Mutations in a minibinder against a 4Fe-4S dicluster domain-containing protein

The target was a 4Fe-4S dicluster domain-containing protein, or possibly one domain of it.

Target sequence: MLKFLEEFSRKVMRLSLGISVNSSLCTGCHLCELVCSTYHFNKSSVELSRVIVYKDKASARFTPMLCVSCPGMPCARACPTGAIIENKQTGMPEVLVEKCSSCGECVKACPYMAIRFTPSVYAYPLICDLCGGDPQCVKVCWPGALTKATTLSEKFRGAAEARSIITGMISKYVR

Starting binder sequence: SIEMYVVQAMAESGGDAKLAYKKFMKKLDKLEKEQGGDDKEVKKKYRLYRLMFKAFFKEEAKNQ

Predicted complex (target, then binder):
């Protein structure tokens, strides 16, 4: 029993649990987006961030969202050119830009609305890559809305709650 | 792998460890039948899985 749990825990931890979202703590400050764009592009711009801060104007509510490395990789399954693969070190989806046709099908397929794609700014989809295992957004999120996930329950509960908030924003926008 | 089915159950349950436990146990029942659920060694394997993963999901539920 104990040996199995230890072996199982090592396998799960090797896959990296990623980042947990607590929407109730988000202040909408955009620091996570700015550090993300600076880290990946050496440019400070929310449009180049792999994390997305959503704002619900009606309730003055905010939440970050980023890739949760969901099972089945719906983004990869939706990609018509096979441009999205699993990074084996992080378990995160990775866009092979040389294969990407910039069609946006991965954005539509993401159940968490966690993929940024603004082709007038950057020709390819932006998906969280955990900064290779050292997430910068966690370091700057002073309210604690973004933290390293410690359990599967915490990660998916936070993601589901954030998705519910974001879905509510989208439904108000569609008339 | 069995690990993927744990992650899938948790994702489909929105992080609700009690609901994920129920979904995962149903998955184990299906897998046992597919591997020959009347076989003595298959029964022993899946009994062990149920014990181990019951403990796992119990620990996950504590963080709720």
């Amino acid at each position: 029993m104990l040996k199995f749990l230890e072996e199982f825990s090592r396998k799960v931890m090797r896959l990296s649990l990623g980042i947990s979202v607590n929407s109730s703590l988000c202040t909408g400050c955009h620091l996570c987006e700015l550090v993300c764009s600076t880290y990946h592009f050496n440019k400070s711009s929310v449009e180049l961030s792999r994390v997305i801060v959503y704002k619900d104007k009606a309730s003055a509510r905010f939440t970050p969202m980023l890739c949760v490395s969901c099972p089945g990789m719906p983004c990869a399954r939706a990609c018509p050119t096979g441009a999205i693969i699993e990074n084996k070190q992080t378990g995160m989806p990775e866009v092979l830009v040389e294969k990407c046709s910039s069609c946006g099908e991965c954005v539509k397929a993401c159940p968490y609305m966690a993929i940024r794609f603004t082709p007038s700014v950057y020709a390819y989809p932006l998906i969280c890559d955990l900064c290779g295992g050292d997430p910068q957004c966690v370091k700057v999120c002073w309210p604690g809305a973004l933290t390293k996930a410690t359990t599967l329950s915490e990660k998916f509960r936070g993601a589901a709650e954030a998705r519910s908030i974001i879905t509510g924003m989208i439904s108000k926008y569609v008339r | 792998s069995i690990e993927m089915y744990v992650v899938q159950a948790m994702a489909e349950s929105g992080g609700d460890a009690k609901l994920a436990y129920k979904k995962f146990m149903k998955k184990l029942d299906k897998l046992e039948k597919e591997q020959g659920g009347d076989d003595k060694e298959v029964k022993k394997k899946y009994r062990l899985y149920r014990l181990m993963f019951k403990a796992f999901f119990k620990e996950e539920a504590k963080n709720q």

All structures and changes in binding reported here were predicted, not measured.

In the first design, the binder mutations Q8->F and E60->W weakened predicted binding. They replaced polar residues in helices 1 and 3 with large aromatic ones. Neither this design nor the starting binder could be placed reliably on the target, so contacts did not explain the difference. The starting binder remained the current lead.

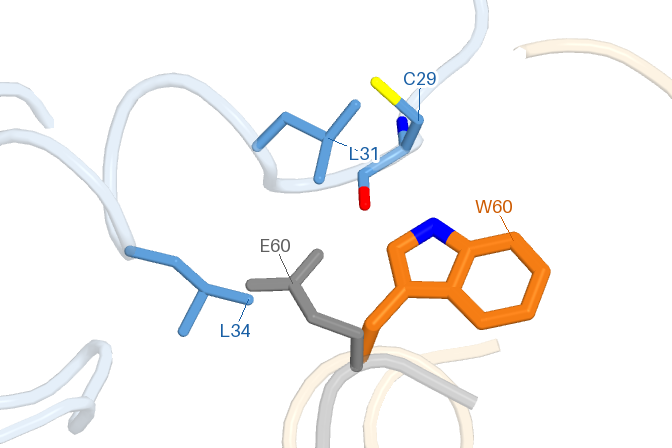
E60->W near target C29, L31 and L34, with the old binder laid onto the new pose (old side chain gray, new one orange, target residues blue). Dashes in these pictures mark polar contacts in a single prediction; some don't hold up in repeat predictions, and the text doesn't count them.

A11->M, in helix 1, was predicted to enhance affinity. The binder now took a defined position, with M11 against target C70, P71, Y112 and F156. Methionine is long, flexible and nonpolar, and it probably filled a hydrophobic site that alanine was too short to occupy. This design became the current lead.

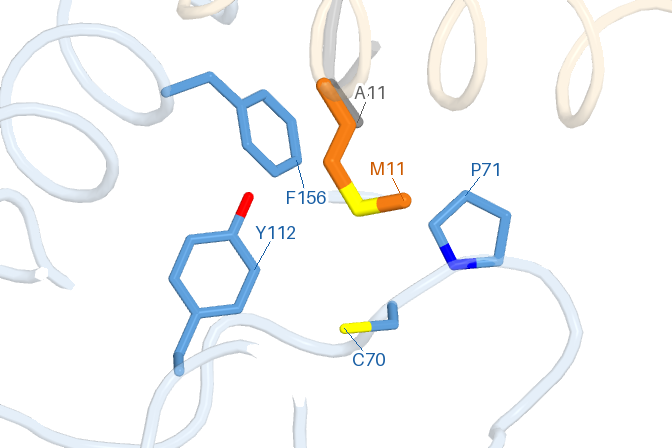
A11->M with target C70, P71, Y112 and F156.

With A17->Y and F56->W, the design fell behind the current lead in predicted binding. In helix 2, A17 had made no consistent contact, whereas Y17 reached target S153. In helix 3, F56 had rested on target V12 and L152, but W56 lay against target L5 and F8 and hydrogen-bonded to target S9. Binder F53 gained target F4, while binder E3 lost target V12 and binder E60 lost its hydrogen bond to the target S153 backbone. The bulkier residues may have shifted helix 3. Neither was kept.

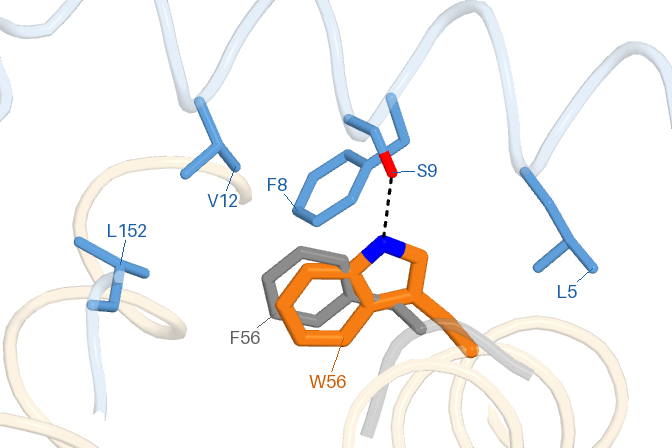
F56->W with target L5, F8, S9, V12 and L152.

E3->R with E60->Y greatly weakened modelled binding. In helix 1, E3 had lain against target K11 and V12. Binder E60 had touched target L152 and hydrogen-bonded to the backbone of target L152 and S153. The mutant had no dependable placement and was discarded. Arginine may have been repelled by target K11, and tyrosine is a poor substitute for a carboxylate that accepts backbone hydrogen bonds, but the effects could not be separated.

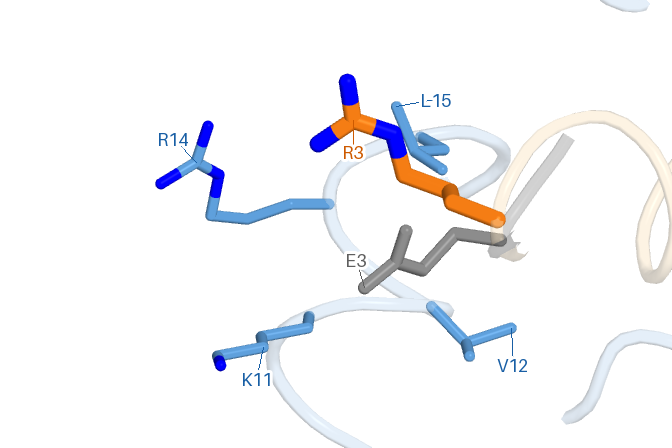
E3->R with target K11, V12, R14 and L15, the variant laid onto the earlier design's pose.

V7->Q with G14->D was computed to be affinity-enhancing. In helix 1, Q7 retained valine's contacts with target P71 and L152 but lost target F156. In the following loop, G14 had only grazed target F156, R157 and A160, whereas D14 sat against target A160 and formed a salt bridge with target R163. Binder E3 lost target K11, binder E3 and V6 gained target M13, and binder M11 gained target P111. The salt bridge was a plausible source of the gain, although this pair did not isolate it. Both mutations were carried forward.

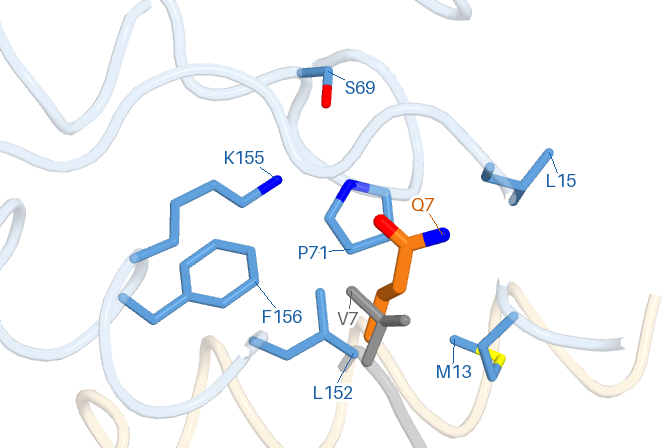
V7->Q with target M13, L15, S69, P71, L152, K155 and F156.

A17->G with N63->Q left the current lead the far better predicted binder. Binder A17 had only brushed target S153, and binder N63, at the end of helix 3, had been in marginal contact with target T151 and R157. Such light contacts did not explain why the mutant lost its defined position. Glycine may have destabilized the start of helix 2.

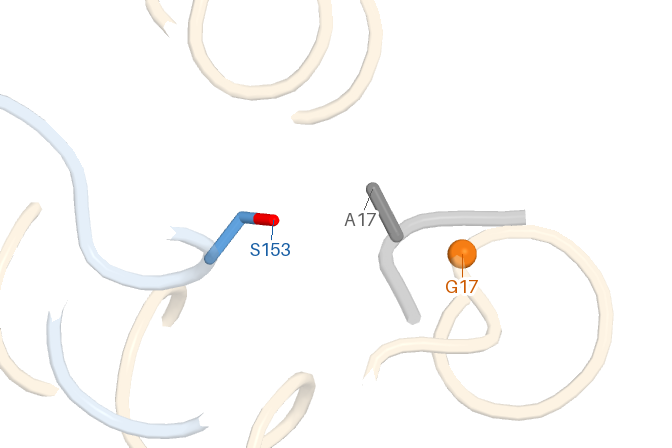
A17->G with target S153, the variant laid onto the earlier design's pose.

D14->W with Q64->H sharply weakened predicted binding, and the pair was dropped. D14 had supplied the contact with target A160 and the salt bridge to target R163, while the terminal Q64 had only skimmed target S153 and R157. No reliable complex emerged for the mutant. Replacing the small, charged loop residue with a bulky neutral ring seemed the likelier cause, though the histidine could have contributed.

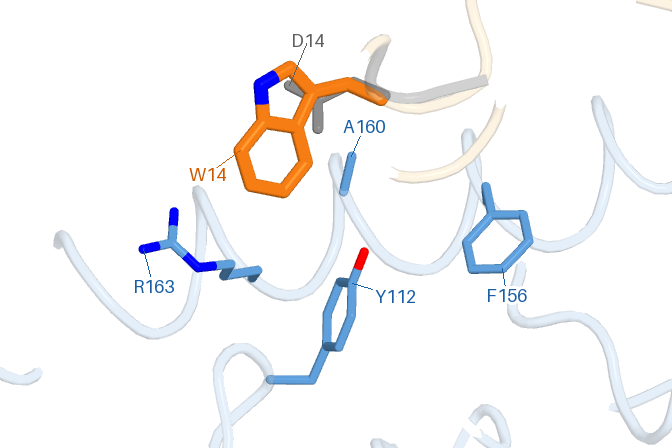
D14->W with target Y112, F156, A160 and R163.

M10->Y with G15->N was strongly affinity-reducing in the prediction. In helix 1, M10 had nestled against target L152, S153 and F156, and the backbone of binder G15 had hydrogen-bonded to target S153. The mutant's placement was uncertain. A rigid ring may not have fitted where methionine did, or the loop may have needed the backbone freedom of glycine. The current lead was retained.

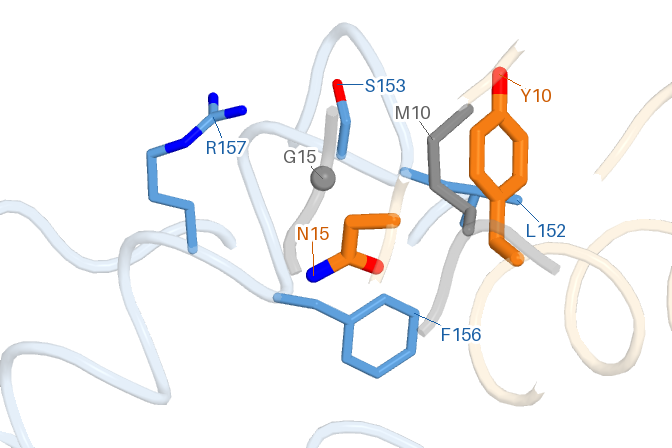
M10->Y and G15->N with target L152, S153, F156 and R157.

With E3->P, the design roughly matched the current lead in predicted binding. Proline touched target M13, as glutamate had. Proline is often tolerated in the first turn of a helix, and the result suggested that the negative charge here contributed little. The mutation was not adopted.

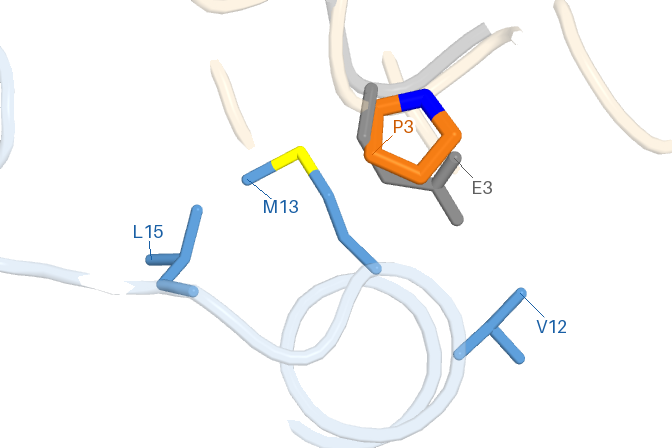
E3->P with target V12, M13 and L15.

The reversion M11->A greatly weakened computed binding. M11 had reached target C70, P71, P111, Y112 and F156, of which alanine retained only P71 and F156. Together with the earlier forward mutation, this showed that position 11 mattered in its own right, probably because the longer side chain buried more nonpolar surface. M11 was kept.

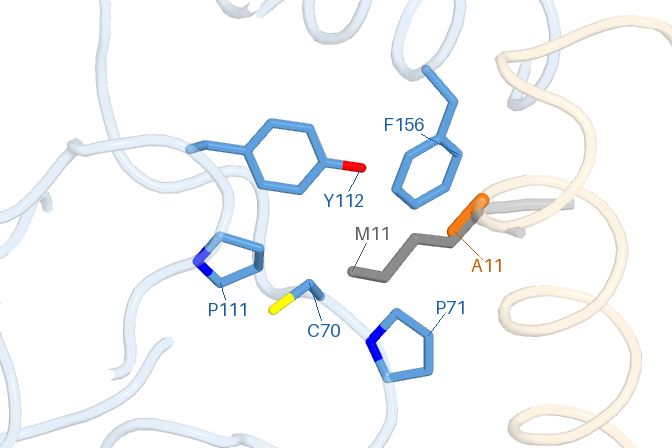
M11->A with target C70, P71, P111, Y112 and F156.

M52->V with A55->K, both in helix 3, was predicted to raise affinity. M52 had contacted target F8, and V52 contacted both target L5 and F8. A55 had touched target L5, whereas K55 had no consistent partner. Binder E3 lost target M13 and binder F56 lost target S9, but binder E59 was also no longer close to the like-charged target E6. A closer fit of the compact valine, or relief of that repulsion, could have accounted for the gain. The design became the current lead.

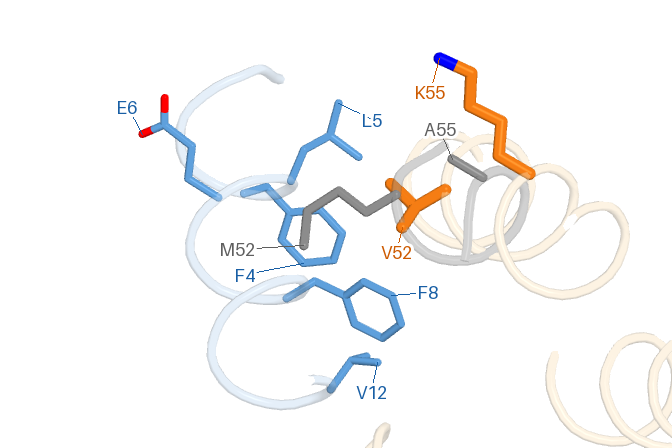
M52->V and A55->K with target F4, L5, E6, F8 and V12.

With V6->A and Q7->V, the design outperformed the current lead in modelled binding and replaced it. In helix 1, V6 had only grazed target L152, and A6 made no lasting contact. The restored V7 kept target P71 and L152 and regained target F156, while binder V52 gained target V12. Valine plausibly suited this nonpolar patch better than glutamine, although alanine's preference for helices may also have helped.

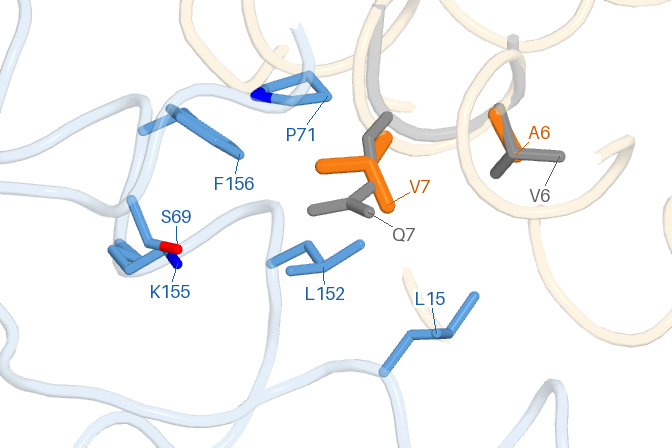
Q7->V and V6->A with target L15, S69, P71, L152, K155 and F156.

D14->N with F56->I severely weakened predicted binding, and neither was kept. The mutant had no well-defined position on the target. Asparagine resembles aspartate in shape but lacks the charge for the salt bridge to target R163. Binder F56 had spanned target V12, M13 and L152, bridging two target helices in a way the shorter, branched isoleucine might not. Either loss could have been responsible.

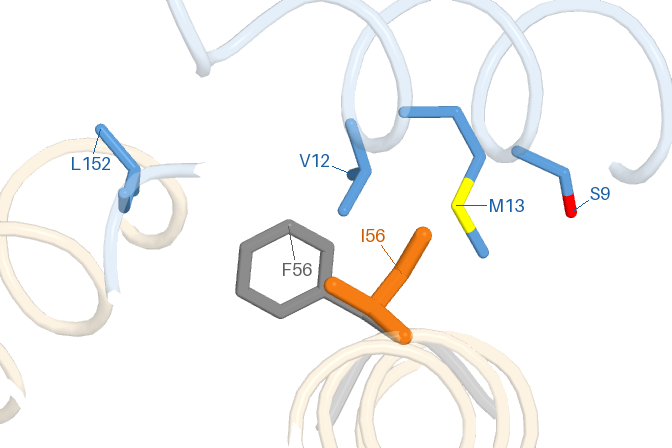
F56->I with target S9, V12, M13 and L152, the variant laid onto the earlier design's pose.

E3->R with F56->Y was computed to reduce affinity. R3 kept glutamate's contact with target L15 and added target V12. Y56 retained target M13 but lost target V12 and L152. Binder V52 also lost target V12, and binder E60 no longer packed against target L152. The tyrosine hydroxyl may have been unwelcome in this nonpolar site, although a cost from arginine could not be excluded. The pair was set aside.

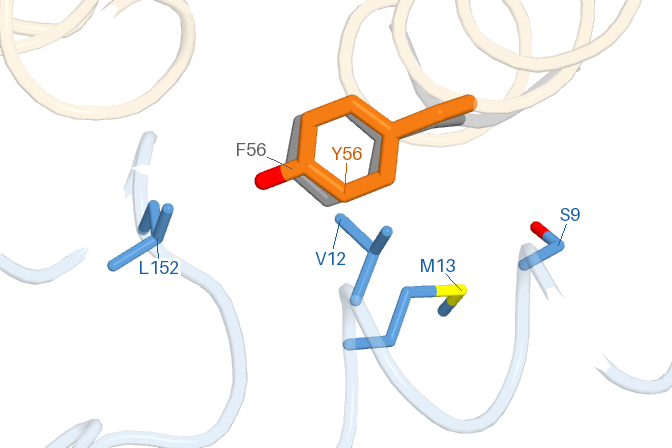
F56->Y with target S9, V12, M13 and L152.

Against G15->I with F53->E, the current lead remained by far the better predicted binder. Binder G15 had provided the backbone hydrogen bond to target S153, and F53, in helix 3, had lain on target F8 and V12. The mutant could not be positioned with confidence. Branched isoleucine may have distorted the loop, and glutamate would have brought a charge onto a hydrophobic surface.

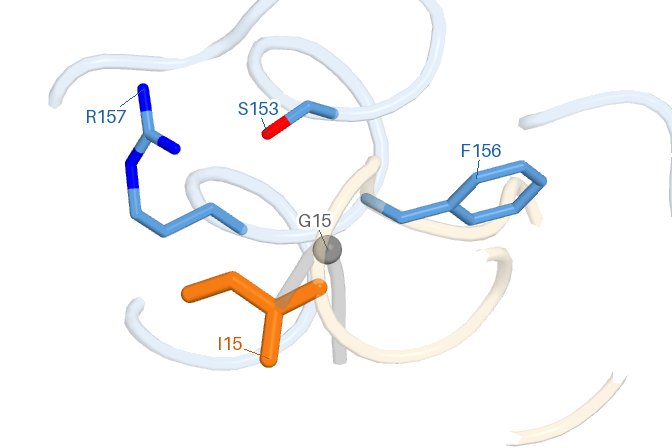
G15->I with target S153, F156 and R157, the variant laid onto the earlier design's pose.

E59->H with E60->D weakened modelled binding. In helix 3, H59 touched target M13 as E59 had. D60 preserved the hydrogen bonds to the backbone of target L152 and S153, added one to target S153, and still packed against target T151 and S153, but no longer against target L152. Binder Q64 gained target S153. The shorter acid's lost packing may have outweighed these gains, but the contacts gave no clear answer. Neither mutation was retained.

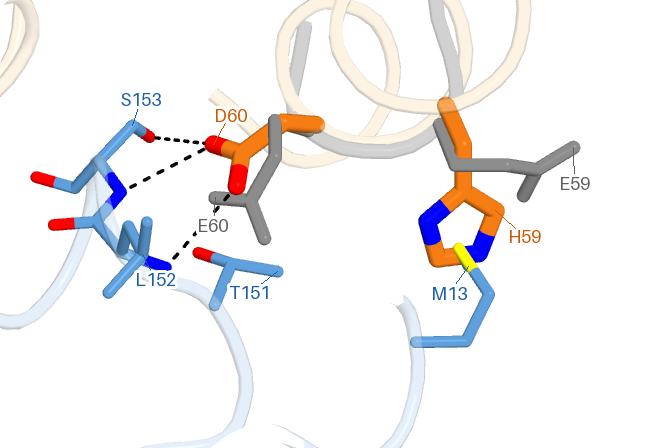
E60->D and E59->H with target M13, T151, L152 and S153.

The reversion D14->G was predicted to be affinity-reducing. Aspartate's packing against target A160 and its salt bridge with target R163 gave way to glancing contacts with target F156, R157 and A160. This single mutation isolated a benefit from D14, most likely through the charge pair, and D14 stayed.

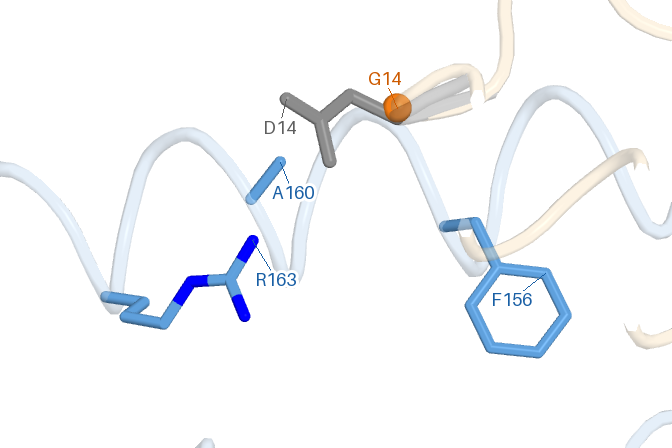
D14->G with target F156, A160 and R163.

With D14->R and F53->I, the design fell far short of the current lead in computed binding and was discarded. It had no trustworthy placement. Arginine would have set a positive charge beside target R163, the former salt-bridge partner, and isoleucine removed the ring that had covered target F8 and V12. Repulsion could explain why the loss exceeded that from D14->G, but so could the second mutation.

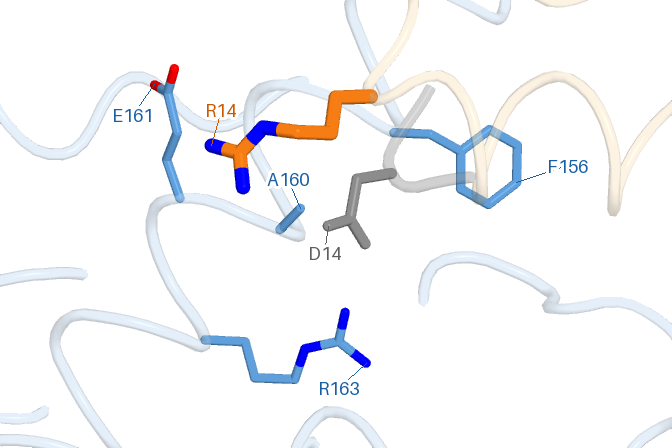
D14->R with target F156, A160, E161 and R163.

M11->S with F53->L greatly weakened predicted binding. Like alanine before it, S11 kept target P71 and F156 but lost target C70 and Y112. L53 kept target F8 but lost target V12. Binder E3 moved from target L15 to V12, binder V52 exchanged target S9 for L5, binder K55 gained target L5, and binder Y49 lost target F8. The earlier alanine result suggested that shortening residue 11 could suffice for such a loss, leaving the effect of leucine unresolved. The current lead was unchanged.

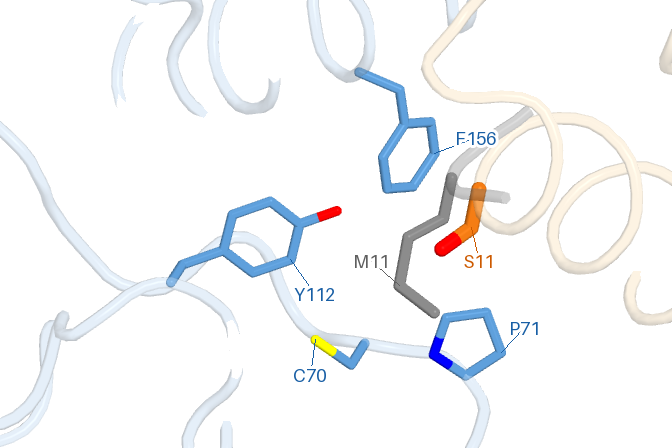
M11->S with target C70, P71, Y112 and F156.

The best design overall was the one produced by V6->A and Q7->V. Relative to the start, it carried V6->A, A11->M, G14->D, M52->V and A55->K. It was predicted to bind far better than the starting binder, and its interface was modelled with confidence.

Final binder sequence: SIEMYAVQAMMESDGDAKLAYKKFMKKLDKLEKEQGGDDKEVKKKYRLYRLVFKKFFKEEAKNQ

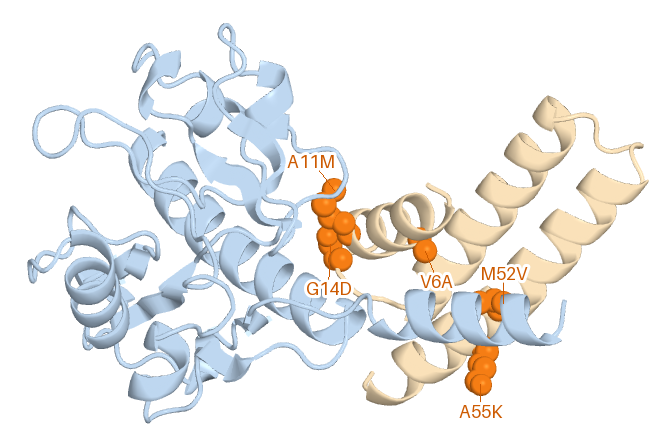
The whole final complex, with the target pale blue, the binder pale orange and the side chains that differ from the start as orange spheres.

The predictions favored a binder that presented nonpolar faces on helices 1 and 3, with acidic residues at the edge of the interface. The firmest evidence, from single mutations, was for a long hydrophobic methionine at binder position 11, reaching target C70, P71, Y112 and F156, and for aspartate at position 14, paired with target R163.

The other preferences rested on paired mutations and were less certain. In helix 1, they were nonpolar V7 and flexible M10 against target L152 and F156, followed by G15 in the loop, with its backbone bonded to target S153. In helix 3, they were compact V52 and aromatic F53 over target F8 and V12, F56 between target V12, M13 and L152, and E60, long enough both to pack against target L152 and to bond to the target backbone there. Binder A6 and K55 came with improved designs but made no steady contact, and position 3 tolerated proline.

The predictions disfavored short side chains at binder position 11 and loss or reversal of the negative charge at 14. Designs also fared worse when they replaced G15, F53 or E60, put tyrosine at 10, or exchanged F56 for a larger, more polar or branched residue.